The target is lactoylglutathione lyase.

Target sequence: MDVGPPVIARISGAMLAVQDQDVMVGFFEKLGFCKTVDRALWPGARWVEVALPNAETSIVLTPARAYHREPDRLYTLTLSCHDLLATAETLRAAGIEVDGPTHEPSGSYIQVVDPEGRVLFVDDKADPAA

Starting nanobody, numbered sequentially along the chain: QVQLQESGGGLVQPGGSLRLSCAASGFTFSNYIMYWVRQAPEKGLEWVSTILSSGDTTYYKDSVKGRFTVSRDNAKNTLYLQMNSLKPEDAAQYYCATLGFGFGGREYRGQGTQVTVSS

A model of the two together, with the target as the first chain:
């Protein structure tokens, strides 16, 4: 019995309204993302996406000023890495402000500060528990 | 159990100074990045300043750089905001805030303290 494809194929993107798209691209590149889309929409507005290699989902960096809104204050996503201490050391060496690792009943994580002051949680769940 | 309580607001003339405090309890304060946000009437929340868990690294909104200083005393579980050269546009309800991984990455804020700047 054939099962048809799911109605939704993938989560295509997560939006983040930013003050400076180029600064934020540089930040995500240090985290291992690549800029996958950069095209003009209208004067003063660009469509910019960053994604991890082979990822289904991108982060869409939207230009808050061109959209007449404030930059987002908070992330609505979290990231995962394989090793919190090694990741923290690598990001700090790249000039990124990192707090942690922190170990709490809710989980183990680091907190990465982006160039616009938002805090991004990174946990150690990249590897399956089993 | 998590509690944040701001104090130190008040009425000040343009150019004046205020020092806000935020007393924290119910969590391991020294593990948490803390920040200040503010809200003027009929406006959204606006980020003001961030301080990392050790207190050694700080960030500021461009419009307050050089005028505001965030600091913390981890032994007293207290966050501070020294506000100098206050302008009418700084008038707002000021909140200290934090993010907790166990809060689903959501913001926890205190009740706020009012800063009024009038000529």
């Amino acid at each position: 019995m054939d099962v048809g494809p799911p109605v939704i194929a993938r989560i295509s993107g997560a939006m983040l309204a930013v003050q400076d798209q180029d600064v934020m691209v540089g930040f995500f590149e240090k985290l291992g993302f690549c800029k996958t889309v950069d095209r003009a929409l209208w004067p003063g507005a660009r469509w910019v996406e960053v994604a991890l290699p082979n990822a289904e989902t991108s982060i869409v960096l939207t230009p808050a000023r061109a959209y007449h809104r404030e930059p987002d204050r908070l992330y609505t996503l979290t990231l995962s890495c394989h090793d919190l201490l090694a990741t923290a050391e690598t990001l700090r060496a790249a000039g990124i402000e990192v707090d942690g690792p922190t170990h709490e009943p809710s989980g183990s994580y680091i907190q990465v500060v982006d160039p616009e002051g938002r805090v991004l949680f990174v946990d150690d769940k990249a590897d399956p528990a089993a | 159990q998590v509690q944040l309580q701001e104090s130190g607001g008040g009425l000040v003339q343009p150019g004046g100074s205020l020092r806000l405090s935020c007393a924290a309890s119910g969590f391991t304060f020294s593990n948490y990045i803390m920040y200040w946000v503010r809200q003027a009437p009929e406006k959204g929340l606006e980020w003001v300043s961030t301080i990392l868990s050790s207190g050694d690294t700080t960030y500021y909104k461009d419009s307050v750089k050089g005028r505001f200083t965030v600091s913390r005393d981890n032994a007293k579980n207290t966050l501070y905001l020294q506000m100098n050269s206050l302008k009418p546009e700084d008038a707002a309800q000021y909140y200290c805030a934090t993010l907790g991984f166990g809060f689903g990455g959501r913001e926890y804020r205190g009740q706020g303290t009012q800063v009024t700047v009038s000529s």

All structures and binding changes here are computed predictions, and none is confirmed by measurement.

## Step 1: G102S

Q: With G102S in CDR3, is the nanobody predicted to be a stronger or weaker binder?

A: Stronger. Glycine has no steady target contact, whereas serine brushes target S106, and binder N31 gains a backbone hydrogen bond to target Q111. Serine may help by making the loop less flexible. This variant becomes the template, the best design so far and the basis for further mutations.

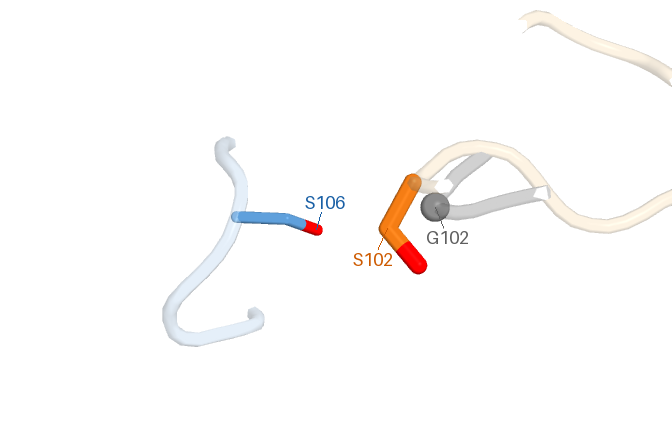
G102S beside target S106, with the old residue in gray, the new in orange and the target in blue. These views use one predicted model apiece and draw its polar contacts as dashes; the text follows the consensus of the predictions, so the two can differ.

## Step 2: S53R

Q: True or false: with S53R in CDR2, predicted binding falls below the template's.

A: True, far below. Serine makes backbone and side-chain hydrogen bonds to target D99, but the arginine variant cannot be placed reliably. Although its charge complements aspartate, arginine may be too large here. S53 stays.

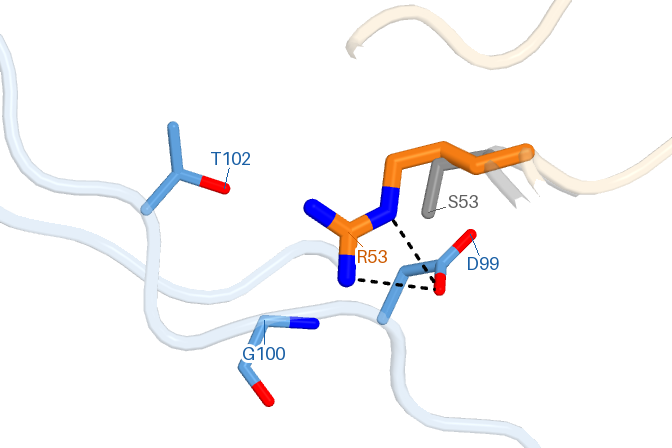
S53R with target D99, G100 and T102.

## Step 3: N31Q

Q: Is N31Q in CDR1 enhancing, neutral or detrimental for modelled affinity?

A: Detrimental. Glutamine still rests against target T102 but loses asparagine's hydrogen bonds to target E104 and Q111, perhaps because it is one carbon longer. Binder S102 gains bonds to target E104, apparently without making up the loss. The template keeps N31.

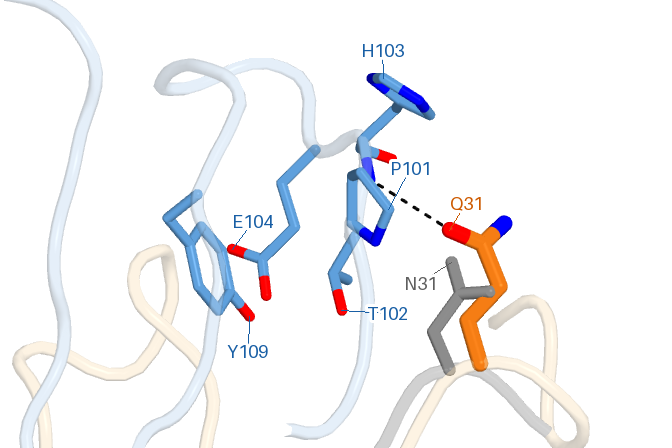
N31Q near target T102, E104 and Y109.

## Step 4: F101Y

Q: Is the computed effect of F101Y in CDR3 on affinity positive, negative or null?

A: Positive. Both rings lie against target strand residues Y109, F121 and D123. Tyrosine trades a contact with target G107 for S106 and adds a hydrogen bond to target D123. Its hydroxyl probably suits the acidic edge of this aromatic patch. Y101 joins the template.

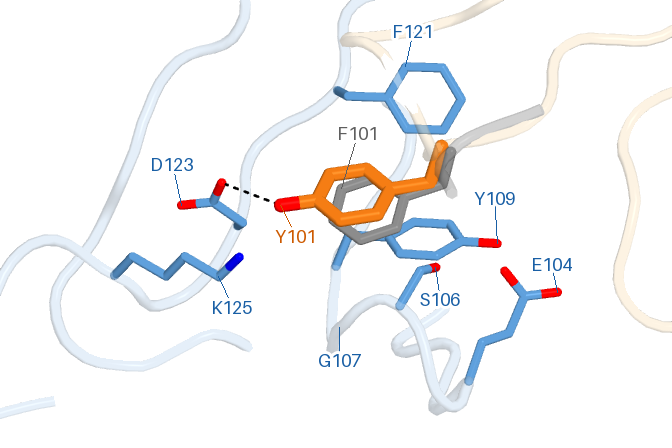
F101Y with target Y109, F121 and D123.

## Step 5: L99S and Y101E

Q: If the template acquires L99S and Y101E in CDR3, which way is binding expected to move?

A: Sharply downward. Leucine sits against target L74, V119 and F121, while serine only grazes L74 and F121. Glutamate loses the tyrosine's contacts and just reaches target T78. Both mutations remove nonpolar surface, so either could be responsible. Neither is kept.

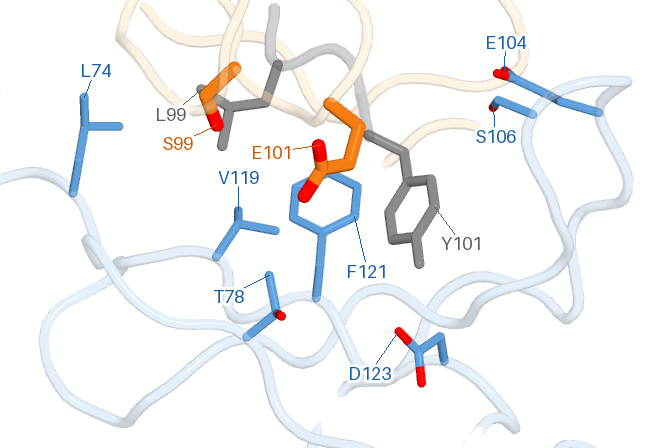
L99S and Y101E with target L74, T78, V119, F121 and D123.

## Step 6: Y101S

Q: You need predicted binding at least as good as the template's. Does Y101S clear that bar?

A: No, it falls far short. Serine retains a hydroxyl but only skims target F121, losing the ring's packing and the bond to target D123. The hydroxyl seems useful only with a ring to carry it into place. Y101 stays.

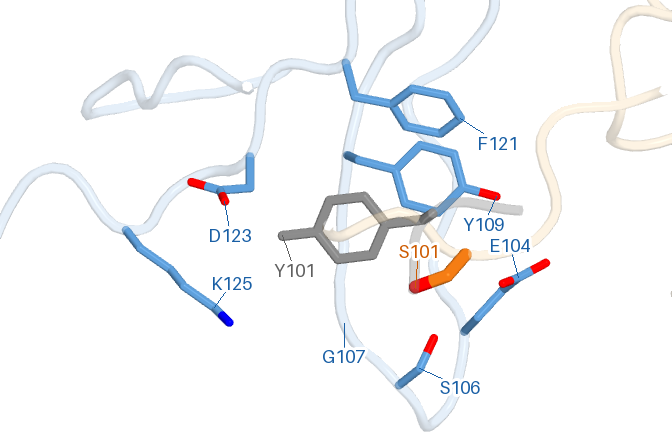
Y101S facing target Y109, F121 and D123.

## Step 7: I33N and Y101F

Q: Do I33N in CDR1 and Y101F in CDR3 give a stronger or weaker predicted binder?

A: Much weaker, with no dependable model of the complex. In the template, I33 nestles against target D99, Q111 and V119, and polar asparagine may replace it poorly. Phenylalanine also lacks the hydroxyl for bonding to target D123, so the loss cannot be assigned to I33N alone. Both are dropped.

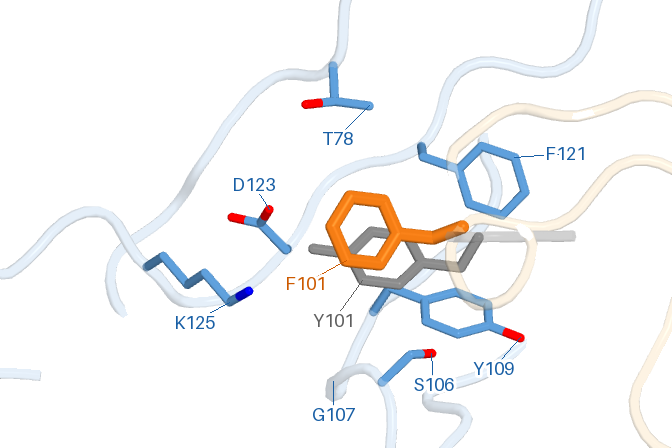
Y101F near target Y109, F121 and D123, with the variant overlaid on the template's pose.

## Step 8: S53Y and Y101N

Q: True or false: with S53Y and Y101N, the nanobody is expected to bind less well than the template.

A: True, by a wide margin. No reliable binding arrangement emerges, so the new contacts are unknown. Tyrosine may crowd target D99 where serine bonds to it, and asparagine offers no ring to target Y109 and F121. The template is unchanged.

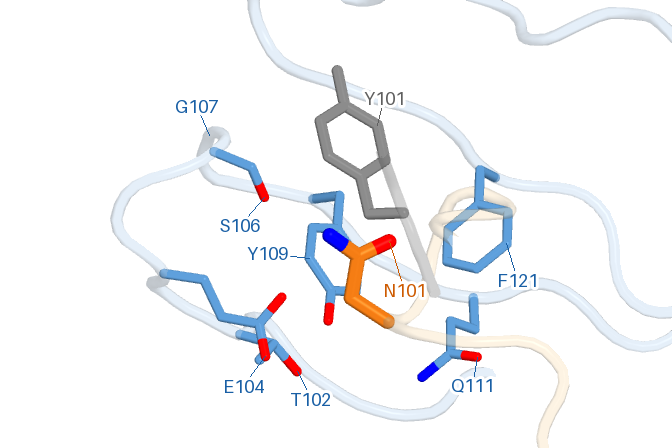
Y101N near target Y109 and F121, with the variant superimposed on the template's pose.

## Step 9: Y59H and Y101F

Q: Classify the predicted effect of Y59H in CDR2 plus Y101F: enhancing, neutral or detrimental?

A: Detrimental. Binder Y59 leans on target E97 and V113, whereas the smaller histidine only brushes E97. F101 keeps the aromatic contacts but loses target D123, and binder L99 loses target V119. Reversing step 4 probably contributes, leaving histidine's share uncertain. Both tyrosines stay.

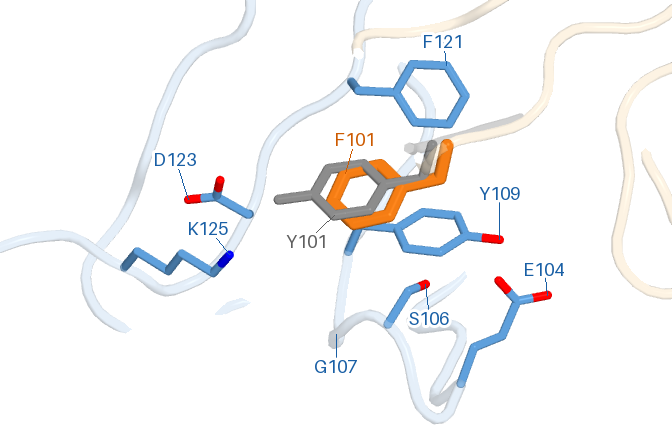
Y101F with target G107, Y109, F121 and D123.

## Step 10: Y101G

Q: Is the effect of Y101G on modelled affinity positive, negative or null?

A: Strongly negative. Without a side chain, glycine makes only faint contact with target E104, Y109 and F121, and the bond to target D123 disappears. Binder framework residues V37 and W47 gain contact with target R73, apparently too little compensation. Y101 stays.

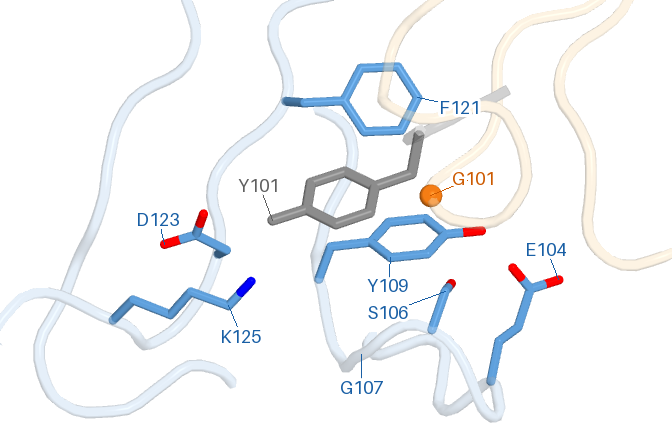
Y101G with target E104, Y109, F121 and D123.

## Step 11: L52S, S53I and G100S

Q: With L52S and S53I in CDR2 and G100S in CDR3, which way does predicted binding move?

A: Upward. Leucine only grazes target E97, D99 and V113, while S52 settles against E97. I53 replaces serine's hydrogen bonds to target D99 with packing, so those bonds appear dispensable in this combination. Binder position 100 skims target F121 before and after. Elsewhere, binder V37 and W47 gain target R73, while CDR1 loses some packing. No single mutation can take the credit, and all three enter the template.

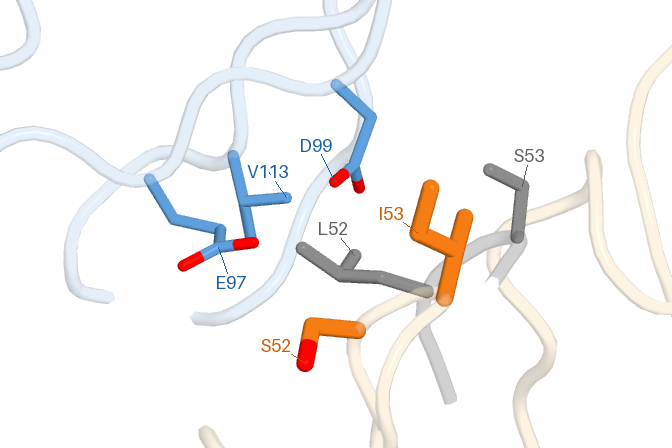
L52S and S53I with target E97, D99 and V113.

## Step 12: I53A and F103D

Q: Is a variant with I53A in CDR2 and F103D in CDR3 expected to at least match the template?

A: Yes, and to surpass it. Alanine rests against target D99 as isoleucine does, and binder position 103 has no lasting target contact in either form. The contacts do not explain the gain. Both mutations are carried forward.

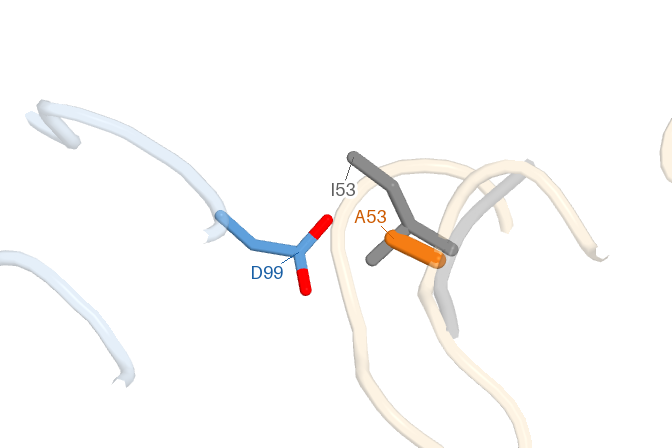
I53A beside target D99.

## Step 13: S54K and E107D

Q: Do S54K in CDR2 and E107D in CDR3 make modelled binding stronger or weaker?

A: Much weaker. Binder position 54 still only brushes target D99, and position 107 keeps its salt bridge to target R73. However, binder S102 loses hydrogen bonds to target E104 and S106, and binder D56 approaches the like-charged target E97. These indirect shifts may explain the drop, though neither mutation is isolated. Both are discarded.

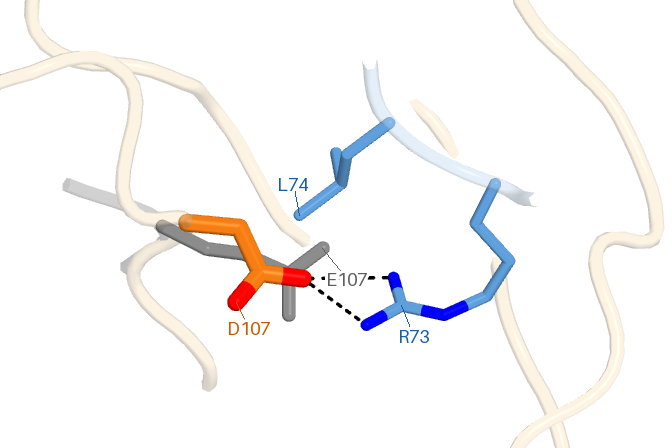
E107D with target R73 and L74.

## Step 14: S52T and Y101P

Q: True or false: S52T with Y101P lowers predicted affinity relative to the template.

A: True, and greatly. Threonine touches target E97 more loosely than serine does. Proline still meets target Y109 and F121 but loses D123, while binder N31 and Y32 lose their bonds to target Q111 and E104. Proline may distort CDR3, although threonine could also contribute. Neither is kept.

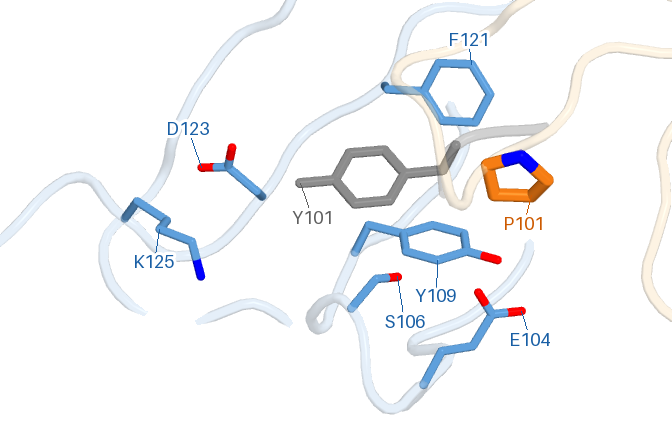
Y101P with target Y109, F121 and D123.

## Step 15: Y101G

Q: On the current template, is Y101G enhancing, neutral or detrimental for computed affinity?

A: Highly detrimental. As in step 10, tyrosine's packing and hydrogen bond give way to glancing contacts with target E104, Y109 and F121. Binder N31 and Y32 also lose their hydrogen bonds, and A53 loses its packing against target D99, suggesting that the ring helps seat the other loops. Y101 stays.

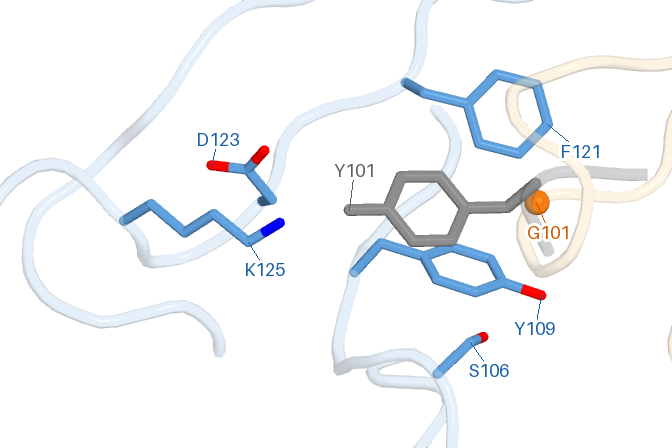
Y101G with target S106, Y109, F121 and D123.

## What this target wants

The best design comes from step 12. It carries L52S, S53A, G100S, F101Y, G102S and F103D, and is predicted to bind far better than the starting nanobody.

Final sequence: QVQLQESGGGLVQPGGSLRLSCAASGFTFSNYIMYWVRQAPEKGLEWVSTISASGDTTYYKDSVKGRFTVSRDNAKNTLYLQMNSLKPEDAAQYYCATLSYSDGGREYRGQGTQVTVSS

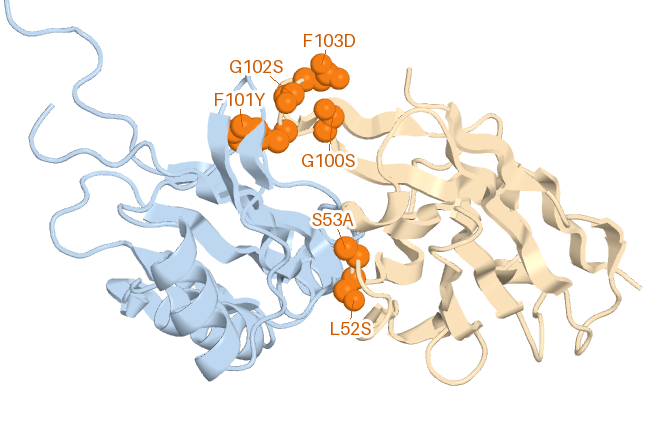
The final complex, with the target in pale blue, the binder in pale orange and side chains that differ from the start as orange spheres.

The predictions most clearly favor tyrosine at binder position 101, with its ring against target Y109 and F121 and a hydrogen bond to target D123. They also favor serine at 102, which in the final design bonds to target E104 and S106, and asparagine over glutamine at 31.

Other preferences rest on combined mutations and are less certain. They include hydrophobic I33 and L99 around target V119, aromatic Y59 against target V113, and small residues at 52 and 53 beside target E97 and D99. Binder E107 supplies a salt bridge to target R73, which also contacts the nonpolar framework residues V37, L45 and W47.

The predictions argue against removing the aromatic ring at binder position 101 or placing arginine, and possibly other very large side chains, at 53. A complementary charge alone does not ensure a better fit.